Researcher: The target is an ACR family protein from Betaproteobacteria: MIRRLFCLLWIALSAGTQAAPPAVDLAVGMYRVKVEVARTQSARMTGLMHRTEMPADAGMLFVFPQVQTHCMWMRNTLIPLSVAFIDAQGVVINIADMTPHDETSHCATRPARYALETNAGWFASRKLTAGAKVAGLERIPAPE

The starting antibody Fv, numbered sequentially along each chain, is: VH: QITLKESGPTLVKPTQTLTLTCTVSGFDLRKRMIHWIRQPPGKALEWLGVILLLGYTSYNAAFMSRLTITKDNSKNQVVLTMNNMDPVDTATYYCARPTDNSPTSGYWGQGTLVTVSS VL: DIQMTQSPSSLSASVGDRVTITCKASQDIDDLLAWYQQKPGKAPKLLIYDASTRHTGVPDRFSGSGYGTDFTFTISSLQPEDIATYFCQQVWEFPYTFGQGTKLEIK

Modeller: Every structure and outcome here is a computed prediction, not a measurement.

Researcher: Heavy-chain Leu54 rests against target Pro80. What does Leu54His do to binding?

Modeller: It is predicted to impair binding severely, leaving no reliable pose. Proline's nonpolar ring probably suits leucine better than a polar imidazole.

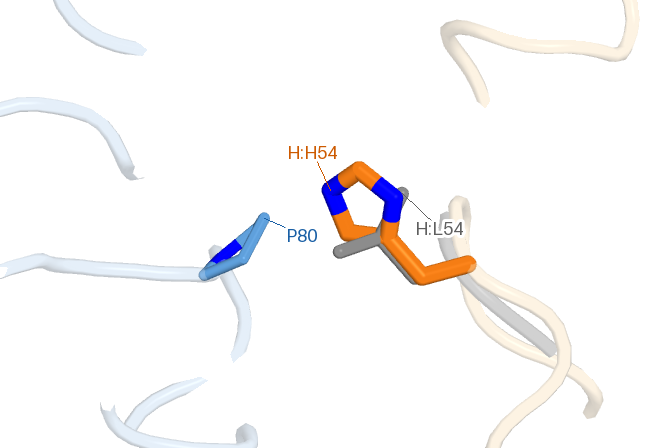
Heavy-chain Leu54His is overlaid on the earlier pose near target Pro80, with the old side chain gray, the new one orange and the target blue. Throughout, dashed lines are the polar contacts of just the one model drawn; the text follows the consensus of the predictions, so the two can differ.

Researcher: Heavy-chain Tyr56 contacts target Thr99 and His101. Does Tyr56Phe lose or gain affinity?

Modeller: It loses predicted affinity. The ring keeps His101 but gives up Thr99, suggesting that the hydroxyl helps it sit against this polar stretch.

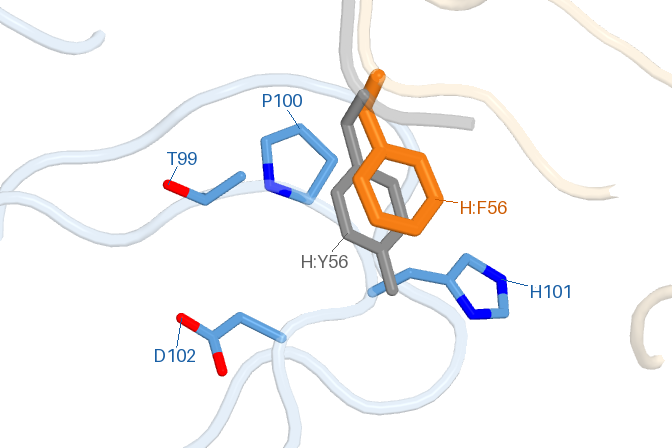
Heavy-chain Tyr56Phe is shown with target Thr99, Pro100, His101 and Asp102.

Researcher: Light-chain Leu32 lies against target His50. Should I expect Leu32Trp to change binding?

Modeller: Expect a large change for the worse. No dependable pose emerges, perhaps because the indole is too bulky for the space beside His50.

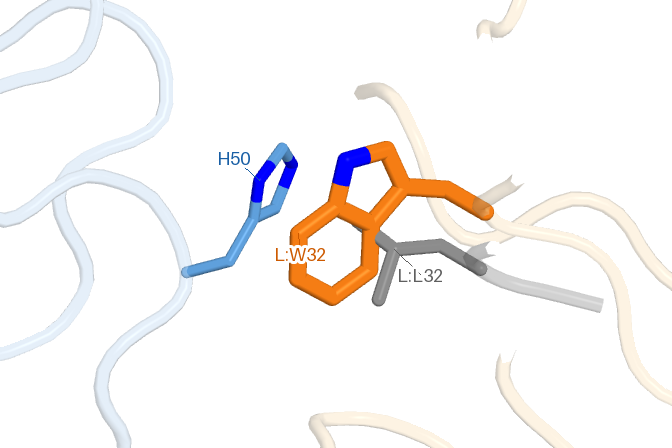
Light-chain Leu32Trp is shown with target His50.

Researcher: Heavy-chain Pro103, in CDR-H3, meets target His50, Thr52 and Leu78. Is Pro103Ile a gain, a loss or neutral?

Modeller: A large predicted loss, with the binding geometry unresolved. Isoleucine is also nonpolar, so the missing feature may be proline's compact, backbone-restraining ring.

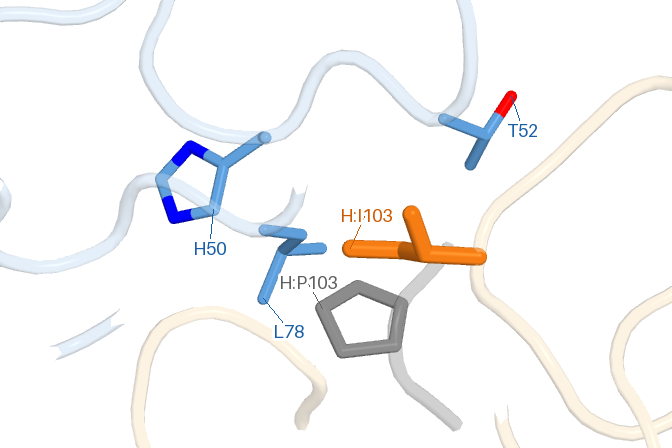
Heavy-chain Pro103Ile is shown with target His50, Thr52 and Leu78.

Researcher: Heavy-chain Met33 touches target Leu78. Is the Met33Glu variant predicted to be the better binder?

Modeller: No, it is predicted to be far worse and cannot be placed with confidence. Burying a carboxylate against leucine is probably costly.

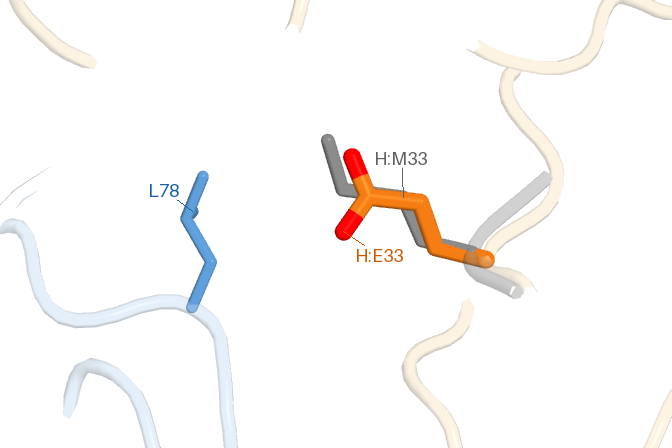
Heavy-chain Met33Glu is overlaid on the earlier pose beside target Leu78.

Researcher: Heavy-chain Arg32, in CDR-H1, forms a salt bridge with target Glu53. Would Arg32Lys improve the working design?

Modeller: Yes, it is a predicted improvement and is carried forward. Lysine keeps the bridge, while heavy-chain Asp100 loses its backbone hydrogen bond to target Thr52 and heavy-chain Pro103 comes off target His50. These contacts don't explain the gain.

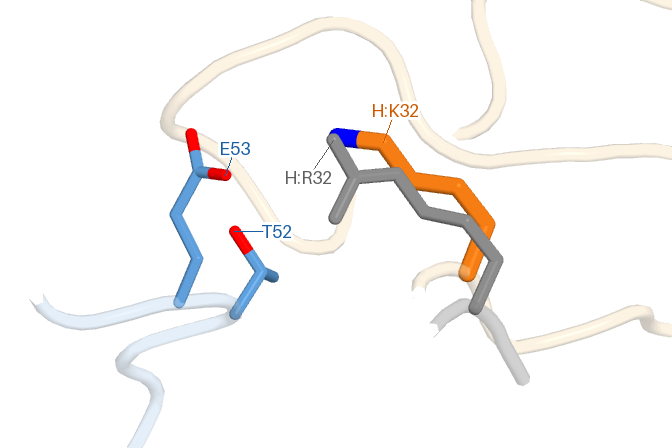
Heavy-chain Arg32Lys is shown with target Thr52 and Glu53.

Researcher: Light-chain Val91 only grazes target His50. How does Val91Trp affect binding?

Modeller: It sharply impairs modelled binding, and no credible complex forms. Despite valine's minor contact, there may be little room for a large ring here.

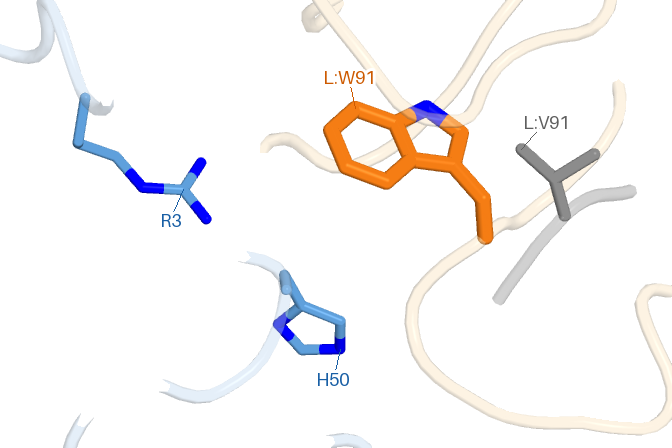
Light-chain Val91Trp is shown with target Arg3 and His50.

Researcher: Heavy-chain Ser102 just brushes target Thr52. Does Ser102Lys gain or lose affinity?

Modeller: Neither, in the prediction, so serine stays. Lysine makes a backbone hydrogen bond to Thr52, and heavy-chain Asn101 meets target Glu53, without evident net benefit.

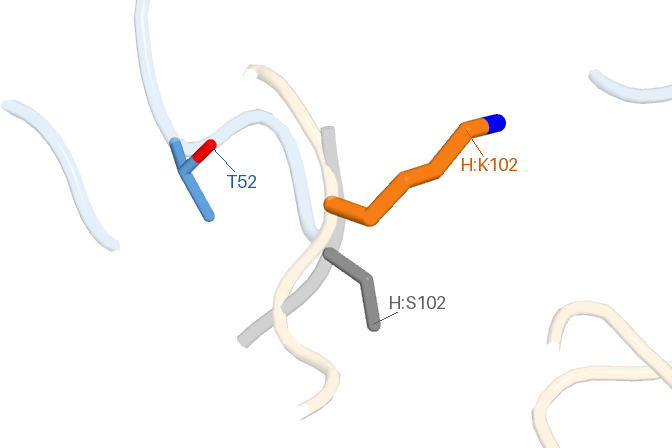
Heavy-chain Ser102Lys is shown with target Thr52.

Researcher: Heavy-chain Pro103 now rests on target Thr52. Would Pro103Gln leave binding intact?

Modeller: No, predicted binding becomes much worse, with no trustworthy pose. A flexible polar replacement fares poorly too, again pointing to proline's shape.

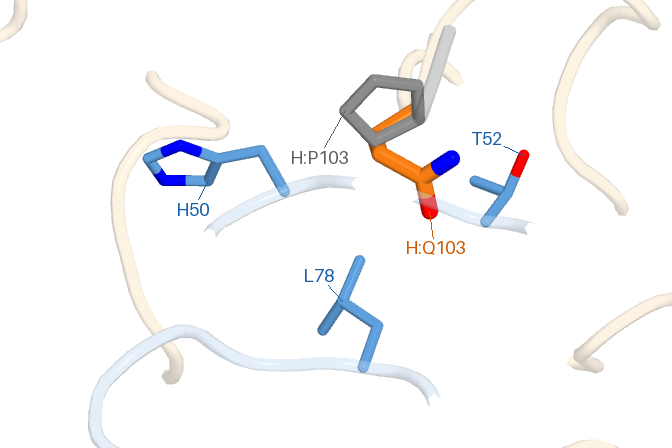
Heavy-chain Pro103Gln is shown with target His50, Thr52 and Leu78.

Researcher: Heavy-chain Met33 now only skims target Thr52 and Leu78. How would you label Met33Thr: gain, loss or neutral?

Modeller: A predicted loss. Threonine makes no consistent target contact, probably being too short. Heavy-chain Leu53 gains target Pro80, but heavy-chain Tyr56 loses target His101.

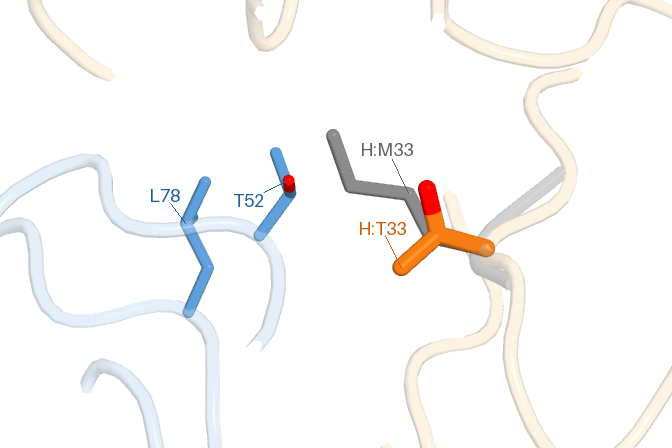
Heavy-chain Met33Thr is shown with target Thr52 and Leu78.

Researcher: Light-chain Trp92, in CDR-L3, lies against target Met49 and His50, with a backbone hydrogen bond to the latter. Is Trp92Asn predicted to bind better?

Modeller: No, it is predicted to bind far worse, and its placement is uncertain. Asparagine probably cannot replace the indole's broad packing surface.

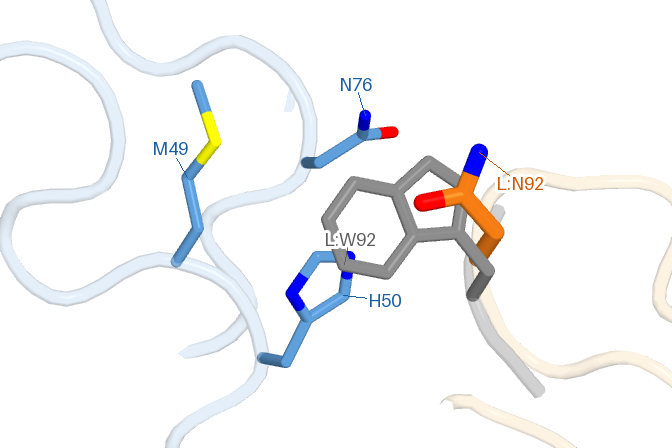
Light-chain Trp92Asn is shown with target Met49, His50 and Asn76.

Researcher: Light-chain His55, in CDR-L2, has no lasting contact with the target. Would switching to His55Phe be an improvement?

Modeller: No, it is a lateral change in the prediction and isn't kept. Phenylalanine also stays off the target, which may be why. Heavy-chain Leu53 and Tyr56 gain target Pro80, while Tyr56 loses target His101.

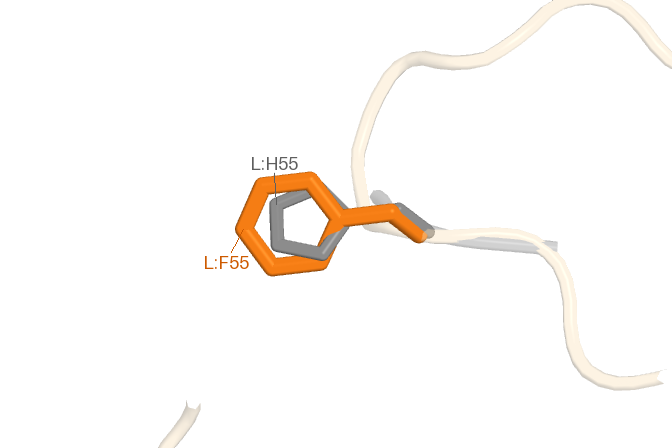
Light-chain His55Phe is shown with the old binder overlaid on the new pose and no target residue close enough to draw.

Researcher: Light-chain Leu32 still contacts target His50. Explain what Leu32Tyr does to binding.

Modeller: It impairs predicted binding. Tyrosine still meets His50, but alongside the tryptophan result, this suggests that a smaller aliphatic side chain fits better than an aromatic one.

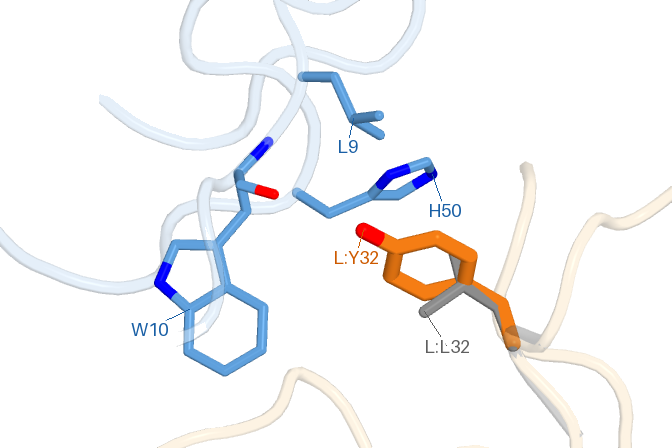
Light-chain Leu32Tyr is shown with target Leu9, Trp10 and His50, with the old binder overlaid on the new pose.

Researcher: Back at light-chain Trp92, against target Met49 and His50, does Trp92Glu lose or gain affinity?

Modeller: It loses a great deal of predicted affinity and yields no convincing pose. As with asparagine, removing the large aromatic surface is the likely cause.

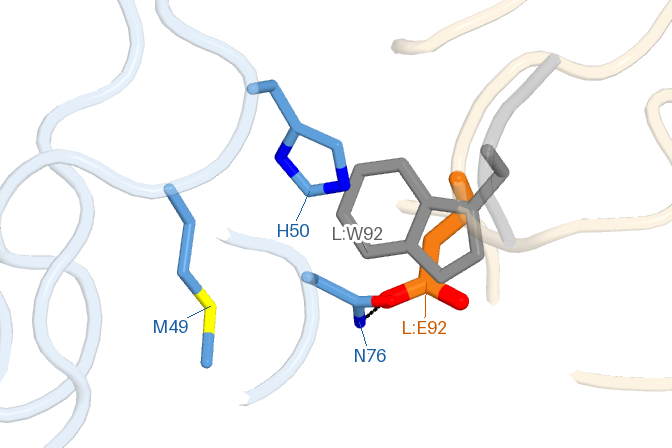
Light-chain Trp92Glu is shown with target Met49, His50 and Asn76.

Researcher: Should I expect heavy-chain Pro103Val, at the contact with target Thr52, to preserve binding or change it?

Modeller: Expect a change for the worse. Valine meets target His50 and Leu78 instead, and heavy-chain Tyr56 loses target His101. Being closer to proline in size may make valine less damaging than isoleucine or glutamine.

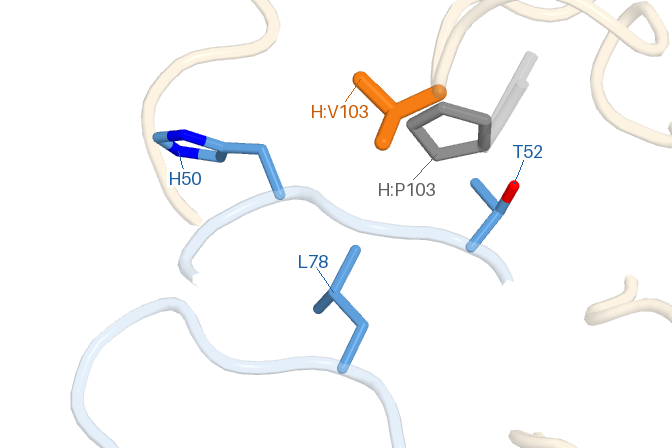
Heavy-chain Pro103Val is shown with target His50, Thr52 and Leu78.

Researcher: Heavy-chain Ser58, in CDR-H2, scarcely reaches target His101. Is Ser58Ala a gain, a loss or neutral?

Modeller: A predicted gain, and it joins the working design. Alanine settles against His101 as heavy-chain Tyr56 leaves it. Heavy-chain Leu53 and Tyr56 gain target Pro80, and heavy-chain Met33 gains target Thr52. Removing the hydroxyl may let the loop sit closer.

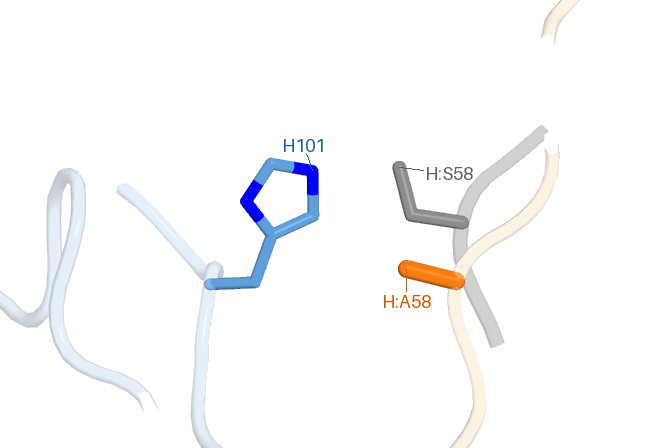
Heavy-chain Ser58Ala is shown with target His101.

Researcher: In this working design, heavy-chain Ser102 lightly touches target Thr52. Is Ser102Lys predicted to be the better binder here?

Modeller: Yes, it is predicted to be better and is kept. Lysine itself only grazes target His50 and Thr52. However, heavy-chain Pro98 now meets Thr52, while heavy-chain Asn101 contacts target Arg51 and hydrogen-bonds to the Thr52 backbone. The benefit may come from repositioning CDR-H3, and it seems to depend on context, since the same mutation is neutral without heavy-chain Ala58.

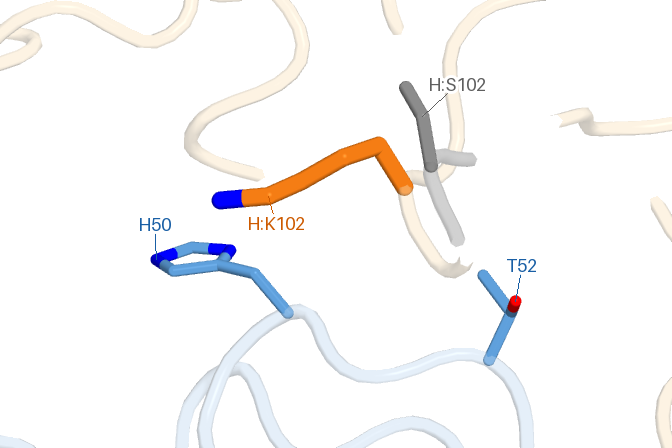
Heavy-chain Ser102Lys is shown with target His50 and Thr52.

Researcher: Which design comes out best overall?

Modeller: The one with heavy-chain Arg32Lys+Ser58Ala+Ser102Lys. It is predicted to bind far better than the start, with a confidently modelled interface. Its sequence is: VH: QITLKESGPTLVKPTQTLTLTCTVSGFDLRKKMIHWIRQPPGKALEWLGVILLLGYTAYNAAFMSRLTITKDNSKNQVVLTMNNMDPVDTATYYCARPTDNKPTSGYWGQGTLVTVSS VL: DIQMTQSPSSLSASVGDRVTITCKASQDIDDLLAWYQQKPGKAPKLLIYDASTRHTGVPDRFSGSGYGTDFTFTISSLQPEDIATYFCQQVWEFPYTFGQGTKLEIK

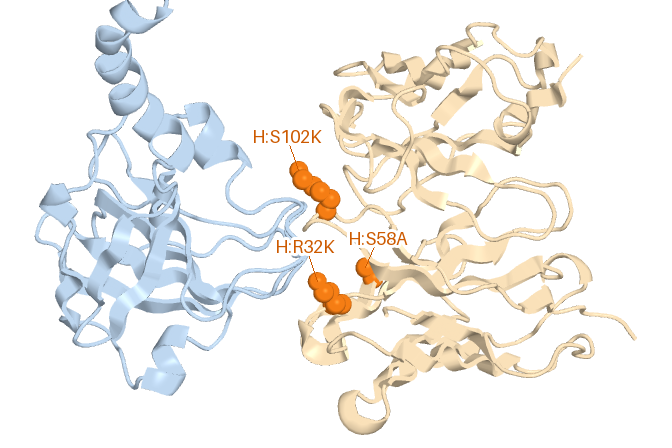
The final complex is shown with the target pale blue, the binder pale orange and heavy-chain Arg32Lys+Ser58Ala+Ser102Lys as orange spheres.

Researcher: What does this target want from a binder?

Modeller: The predictions favor closely fitted nonpolar side chains against its loops, supported by polar contacts. At target His50, they favor a broad aromatic at light-chain Trp92 beside the smaller, aliphatic light-chain Leu32. At target Thr52 and Leu78, they favor the long heavy-chain Met33 and the compact, rigid heavy-chain Pro103. Heavy-chain Leu54 covers target Pro80, and heavy-chain Tyr56, preferably with its hydroxyl, spans target Pro80, Thr99 and Pro100. Target His101 takes the small heavy-chain Ala58, along with light-chain Phe94, which no variant tests.

On the polar side, target Glu53 pairs with heavy-chain Lys32 in preference to arginine, and heavy-chain Asn101 hydrogen-bonds to target Thr52 and Glu53, perhaps helped by neighboring Lys102. The predictions argue against large aromatics at light-chain positions 32 and 91, polar replacements for light-chain Trp92 or heavy-chain Met33 and Leu54, and giving up heavy-chain Pro103.